The target is a DUF4145 domain-containing protein from Pseudomonadota.

Target sequence: MLDEVYAALHADSRRLAMMGARAIIDKAIGRRIGDKGNFAKGLDELQKANLLSQQERPIIEAAFDAGSAAMHRGHQPSADSLNTTIDIVERVIHAEILEEKAKELVAATPKRAPRAANSATEKRDTAG

Starting minibinder sequence: DRELLALLMEFVATVRQYRRVVRALESGADMSGSERRALIAEARYLVEKLRNIQRQIEYAQRQ

In silico complex, binder last:
Amino acid sequence: MLDEVYAALHADSRRLAMMGARAIIDKAIGRRIGDKGNFAKGLDELQKANLLSQQERPIIEAAFDAGSAAMHRGHQPSADSLNTTIDIVERVIHAEILEEKAKELVAATPKRAPRAANSATEKRDTAG
Amino acid sequence: DRELLALLMEFVATVRQYRRVVRALESGADMSGSERRALIAEARYLVEKLRNIQRQIEYAQRQ
């Protein structure tokens, strides 16, 4: 019946959304700490940047640690866990957009400073 | 980079649209069968859209 179709579709969509959200979070962590050798350290950095609240952190850890609890399949993220994850992802994406805009602004600024590096009036003092 | 960020924003927007459809299905105890079928169809469309966006994100990350 329609209820069975809804239930299957709902579980599949949660899995897809969480996979995409994890990839985005991993990318942001990698940009902030150089590599992603330590997820917990990455979450620390997200908290420092106000992209992850103290209340949200255990929700994210549970959502992504479900695989580390050696649960194979069958673990489905709750709707609340997904909602929290998406809120965090949105903050991360907005921070990335601001960083890209800042990079563009910096790139436009250096044009005002001609590099005098080639202005080295090289004296030929080999006759010396 | 801009294309990747646009894809990520579209991903988030699509997930939020899906959440609204799911909330309507869960809270609409009095909706007709026709209305319910339309919302389920929209949910299916949004799931397919999520899959397509994820494929595009994966491609963009590999260059």
């Amino acid at each position: 019946m329609l209820d069975e179709v809804y239930a299957a579709l709902h579980a599949d969509s949660r899995r897809l959304a969480m996979m995409g959200a994890r990839a985005i979070i991993d990318k942001a962590i990698g940009r902030r700490i150089g590599d992603k050798g330590n997820f917990a350290k990455g979450l620390d950095e997200l908290q420092k940047a106000n992209l992850l609240s103290q209340q949200e952190r255990p929700i994210i850890e549970a959502a992504f640690d479900a695989g580390s609890a050696a649960m194979h399949r069958g673990h489905q993220p709750s709707a609340d866990s997904l909602n929290t994850t998406i809120d965090i992802v949105e903050r991360v994406i907005h921070a990335e957009i601001l960083e890209e805009k800042a990079k563009e602004l910096v790139a436009a600024t250096p044009k005002r400073a001609p590099r005098a590096a080639n202005s080295a009036t090289e004296k030929r003092d080999t006759a010396g | 980079d801009r294309e990747l960020l646009a894809l990520l924003m579209e991903f988030v927007a699509t997930v939020r649209q899906y959440r609204r459809v799911v909330r309507a299905l869960e809270s609409g105890a009095d909706m007709s069968g026709s209305e319910r079928r339309a919302l389920i169809a929209e949910a299916r469309y949004l799931v397919e859209k999520l899959r397509n966006i994820q494929r595009q994100i994966e491609y963009a990350q590999r260059q």

All structures and binding effects described here are computed predictions, and none was measured.

## Mutant 1: F11M and E26F

The calculation disfavored F11M with E26F, both in the binder's first helix. The mutations exchanged a ring for a flexible chain and an acid for a ring. Neither this mutant nor the starting design could be placed reliably on the target, so contacts offered no explanation.

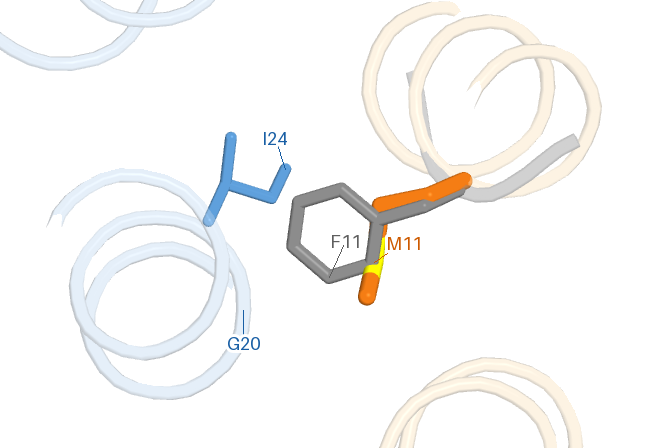
Binder F11M with target G20 and I24, the old binder overlaid on the new pose (old side chain gray, new orange, target blue). Throughout, dashed lines are the polar contacts of just the one model drawn; the text goes by what most predictions agree on, which may be fewer bonds.

## Mutant 2: Y18L and E26Y

Pairing Y18L with E26Y was disfavored as well. The first helix lost a tyrosine at one site and gained one at another, but the binder's position remained uncertain.

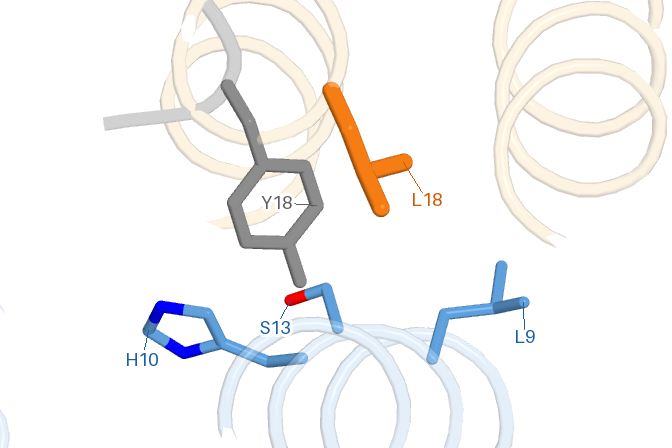
Binder Y18L with target L9, H10 and S13.

## Mutant 3: E26W and I40W

E26W and I40W, which put a tryptophan in each binder helix, were disfavored by the calculation. The added aromatic bulk produced no dependable binding geometry.

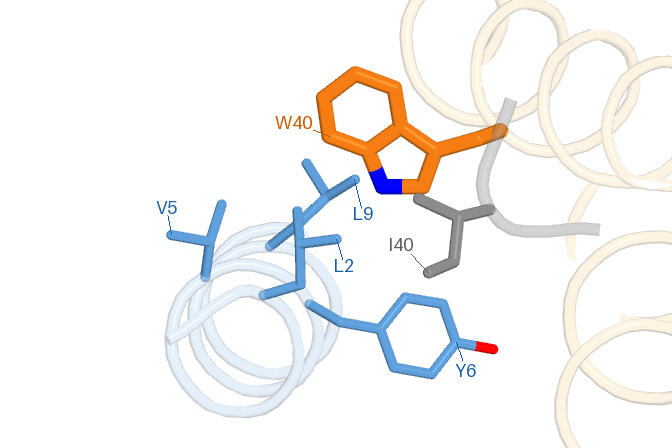
Binder I40W with target L2, V5, Y6 and L9.

## Mutant 4: L8V

Shortening a first-helix side chain through L8V was disfavored. The placement was still too doubtful to interpret, and the starting design remained the baseline.

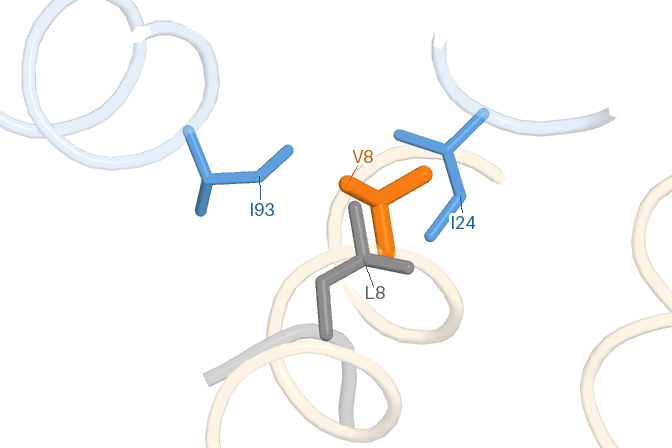
Binder L8V with target I24 and I93.

## Mutant 5: R19S and V22E

The calculation strongly favored R19S with V22E, and this mutant became the baseline. The binder now had a well-defined position. Its E22 lay against target H10, hydrogen-bonded to it and formed a salt bridge with target R14, while its S19 grazed target N83.

An acid suits this basic patch better than valine does, and removing the long arginine may have made room for the first helix. Since the mutations arrived together, neither could be credited alone.

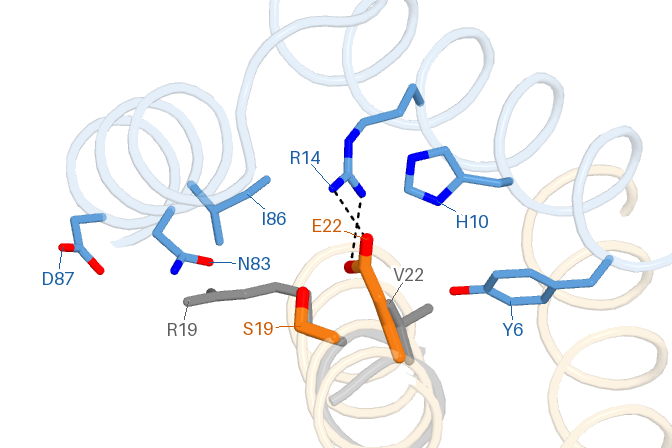
Binder V22E and R19S with target Y6, H10, R14, N83, I86 and D87.

## Mutant 6: L5V and F11E

L5V combined with F11E was strongly disfavored, and the placement became unreliable again. In the baseline, binder L5 rested against target E96, I97 and E100, and binder F11 covered target A17, G20 and I24. A charge on that nonpolar patch was probably costly, although the shorter valine may have contributed.

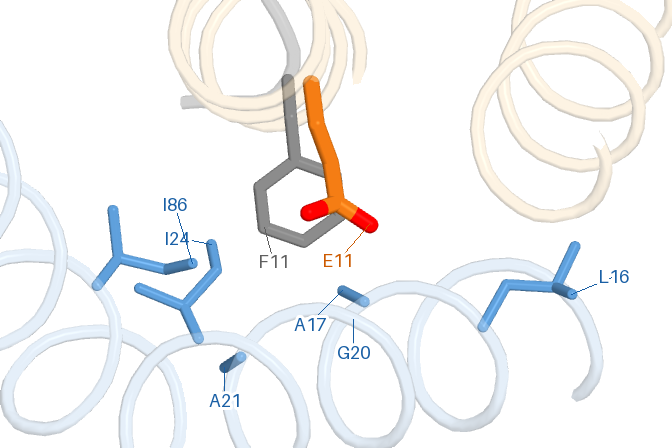
Binder F11E with target L16, A17, G20, A21, I24 and I86.

## Mutant 7: R36L

In the binder's second helix, R36L was heavily disfavored by the calculation. The arginine had formed a salt bridge with target D3, whereas leucine only brushed target L2. Binder L5 also lost contact with target E100, and binder R37 with target L2. Alone, this mutant could not show whether the missing salt bridge was responsible.

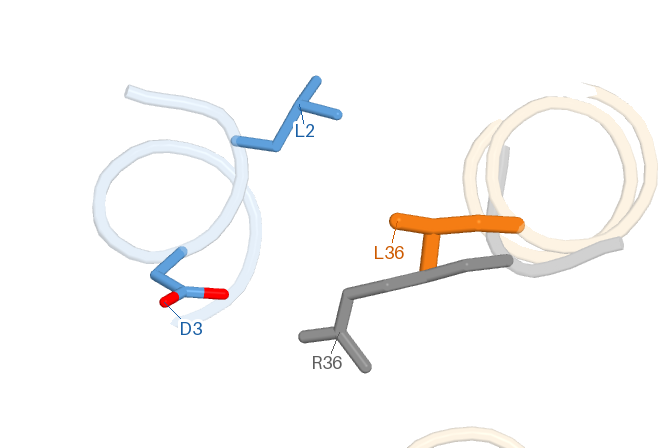
Binder R36L with target L2 and D3.

## Mutant 8: L8Q

L8Q was favored by the calculation and was carried into the baseline. Glutamine lay against target I24 and I93, just as leucine had. Its methylene groups can maintain nonpolar contact while its amide tolerates water, but the unchanged partners left the gain unexplained.

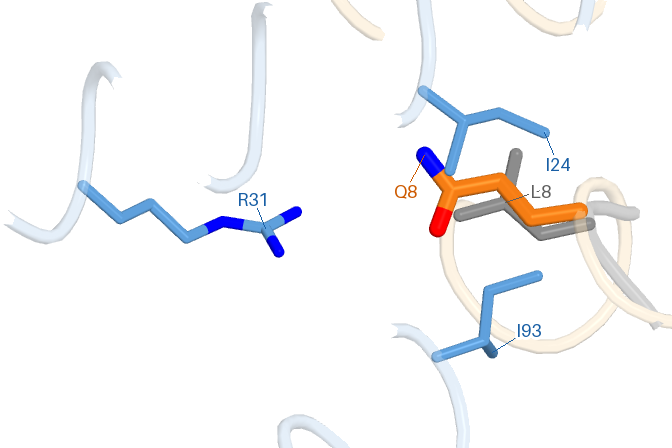
Binder L8Q with target I24, R31 and I93.

## Mutant 9: Q8Y and R16V

The calculation disfavored Q8Y with R16V by a wide margin, and no trustworthy placement remained. Binder R16 had leaned on target I86 and formed salt bridges with target D87 and E90, which valine cannot do. Tyrosine may also have crowded target I24 and I93, where binder Q8 had fitted.

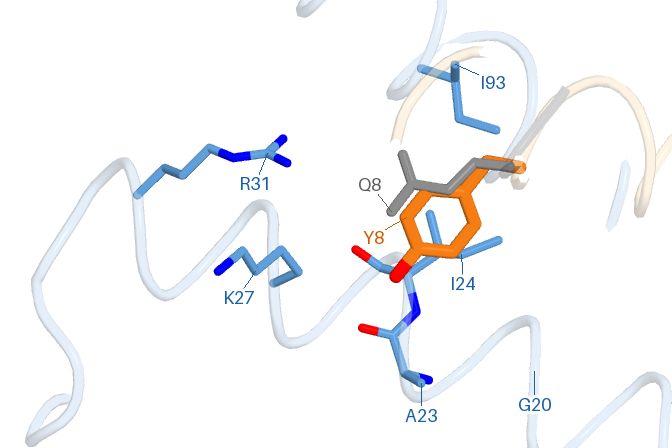
Binder Q8Y, overlaid on the earlier design's pose, with target G20, A23, I24, K27, R31 and I93.

## Mutant 10: L5I, R16S and E26K

Together, L5I, R16S and E26K were strongly disfavored. Binder I5 kept target E96 and I97 but lost E100. Serine made no stable contact in place of the arginine's salt bridges. Binder K26 brought a positive charge near target R14, whereas E26 had merely skimmed target Y6.

Both mutants lacking binder R16 thus fared badly, which suggested that it mattered, although neither isolated its effect.

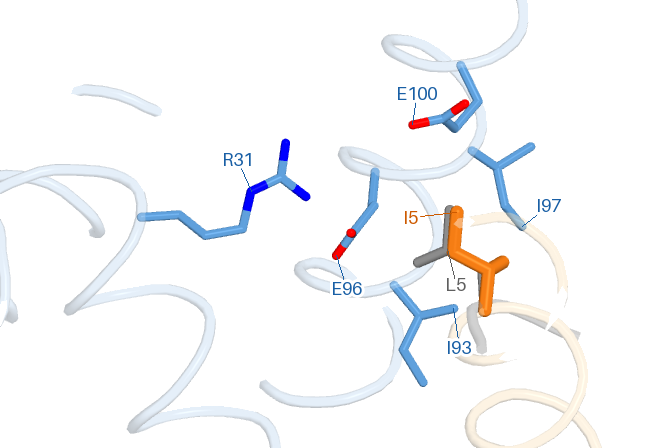
Binder L5I with target R31, I93, E96, I97 and E100.

## Mutant 11: L5F, A43F and Q54Y

The calculation favored L5F, A43F and Q54Y as a set, and all three entered the baseline. Binder F5 kept the leucine's partners and added target R31. In the second helix, A43 had scarcely reached target L9, but F43 lay against target Y6, L9 and H10. Likewise, Q54 had only grazed target G20, whereas Y54 covered target M19 and G20.

Elsewhere, binder V15 met target L82, and binder Y18 and Q61 gained hydrogen bonds to target S13 and the A23 backbone, respectively. A salt bridge from binder R2 to target E104 disappeared. The rings plausibly filled underused space, though their separate contributions were unknown.

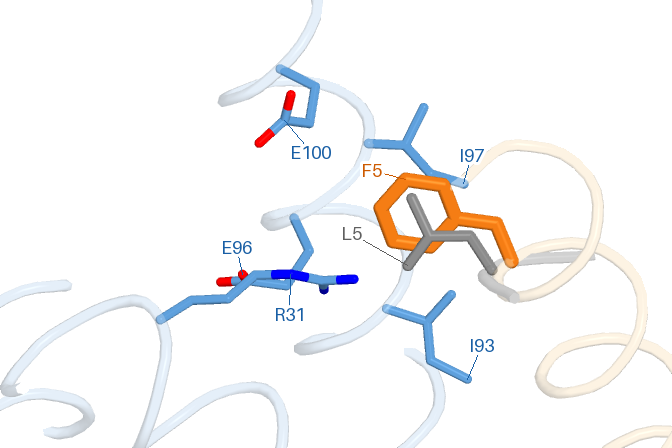
Binder L5F with target R31, I93, E96, I97 and E100.

## Mutant 12: R36E

The charge reversal R36E was neither favored nor disfavored, and the baseline stood. Glutamate gave up the salt bridge to target D3 and sat near that like charge, while resting on target L2. Binder E26 gained a salt bridge with target R14, perhaps in compensation. The bridge to D3 therefore appeared dispensable.

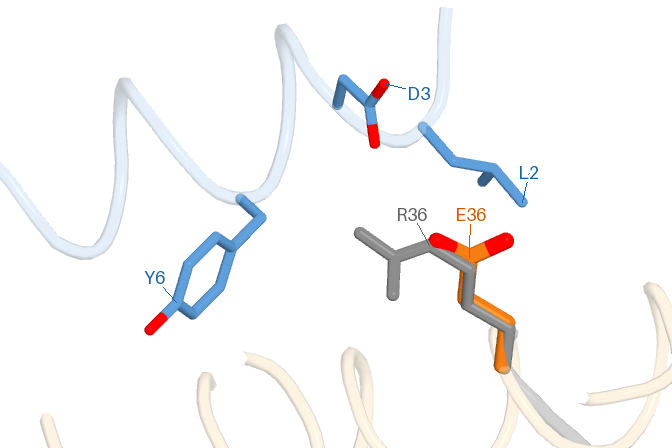
Binder R36E with target L2, D3 and Y6.

## Mutant 13: F11H

The calculation was indifferent to F11H, which was not adopted. Histidine retained the phenylalanine's contacts with target A17, G20 and I24 and added hydrogen bonds to the target backbone at A17 and A21. Binder Q61 lost a backbone hydrogen bond with target K27. Either flat ring seemed able to cover this patch.

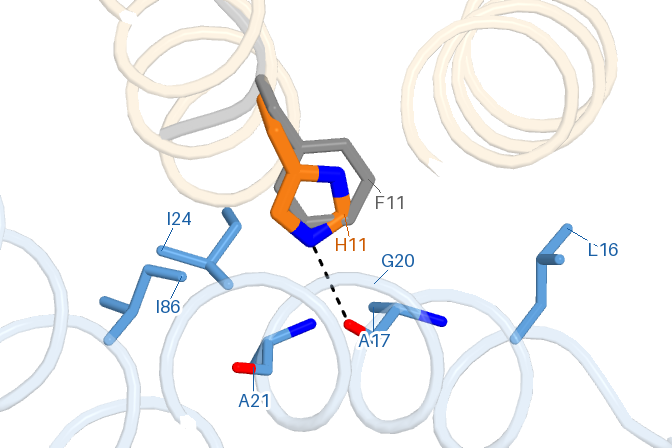
Binder F11H with target L16, A17, G20, A21, I24 and I86.

## Mutant 14: F11V and E26L

F11V with E26L was sharply disfavored. Valine reached only target I24, no longer covering A17 and G20. Leucine touched target Y6 but could not keep the hydrogen bond that binder E26 made to it in this baseline. Binder Y54 gained hydrogen bonds to the target backbone, yet binder F5, R16 and I40 each lost packing. The result fitted a preference for a ring at binder position 11, though E26L may have shared the cost.

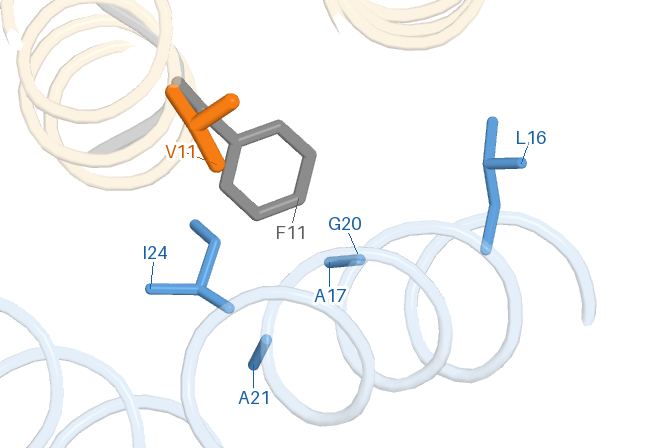
Binder F11V with target L16, A17, G20, A21 and I24.

## Mutant 15: R36H

R36H made little difference to the calculation and was not retained. Histidine kept only a faint contact with target D3, again without the salt bridge. As arginine, glutamate and histidine were all tolerated, the site may simply prefer a polar residue. Leucine, however, was tested on an earlier baseline, and the contacts did not settle the cause of its penalty.

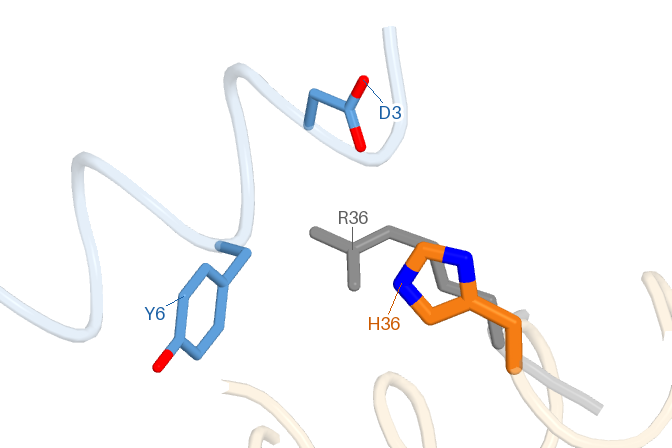
Binder R36H with target D3 and Y6.

## Mutant 16: S19Y and R44H

For S19Y with R44H, the calculation showed no clear preference, so the baseline was kept. Binder Y19 preserved the hydrogen bond that S19 by now made to target N83 and added packing against target A79 and N83. Binder H44 touched target L9, as R44 had. Binder E48 came near the like-charged target D12, possibly offsetting any gain.

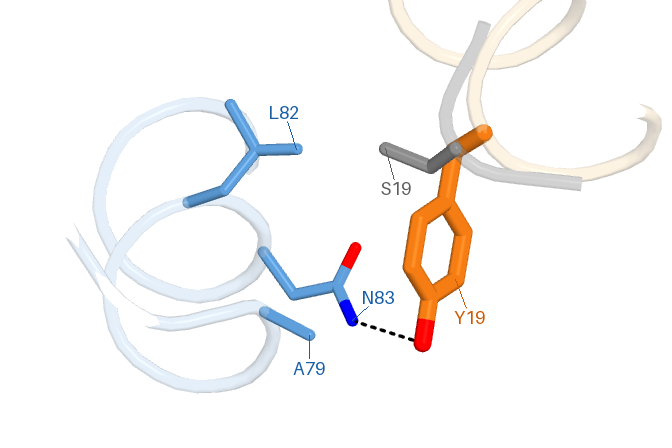
Binder S19Y with target A79, L82 and N83.

## Mutant 17: L4V

L4V left the predicted binding essentially unchanged and was not carried forward. Leucine had rested on target K27, while the shorter valine just brushed target R31. That packing, near the start of the binder's first helix, apparently contributed little.

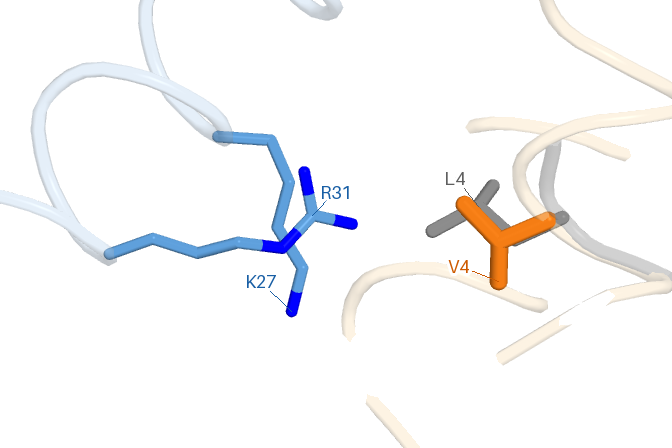
Binder L4V with target K27 and R31.

## Mutant 18: S19H

S19H came out about level with the baseline and did not replace it. Histidine kept the hydrogen bond to target N83 and lay against target L82 and N83, but binder V15 lost target L82 and binder I40 lost target Y6. With two rings tolerated at binder position 19, small size seemed unnecessary, and the shared feature was the bond to N83.

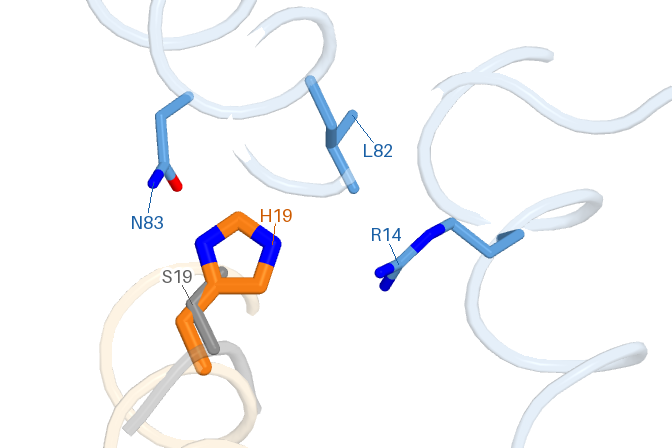
Binder S19H with target R14, L82 and N83.

## What the predictions favor

The best design was mutant 11, carrying L5F, L8Q, R19S, V22E, A43F and Q54Y. The calculation strongly favored it over the starting design and modelled its interface with confidence.

Final sequence: DRELFALQMEFVATVRQYSRVERALESGADMSGSERRALIAEFRYLVEKLRNIYRQIEYAQRQ

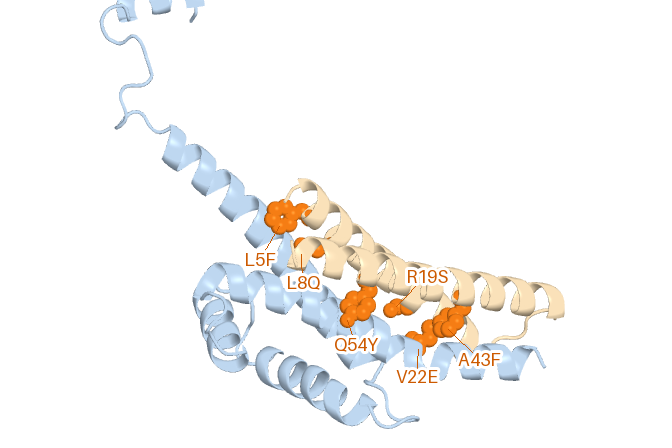
The whole final complex, with the target pale blue, the binder pale orange and side chains that differ from the start as orange spheres.

On the binder's first helix, the predictions favored an acid at 22 facing target H10 and R14, arginine at 16 facing target D87 and E90, and a hydrogen-bonding residue at 19 beside target N83. They also favored a flat ring at 11 over target A17, G20 and I24, and glutamine at 8 against target I24 and I93. Aromatic residues at binder positions 5, 43 and 54 were favored as a group, covering the target around I97, Y6 and M19, respectively.

Binder positions 4 and 44 tolerated the changes tried, and 36 accepted polar residues of either charge. The clearest change to avoid was leucine at 36. On the weaker evidence of combined mutations, the predictions also argued against an acid or valine at binder position 11, a short side chain at 16, tyrosine at 8, a β-branched residue at 5, and lysine or leucine at 26.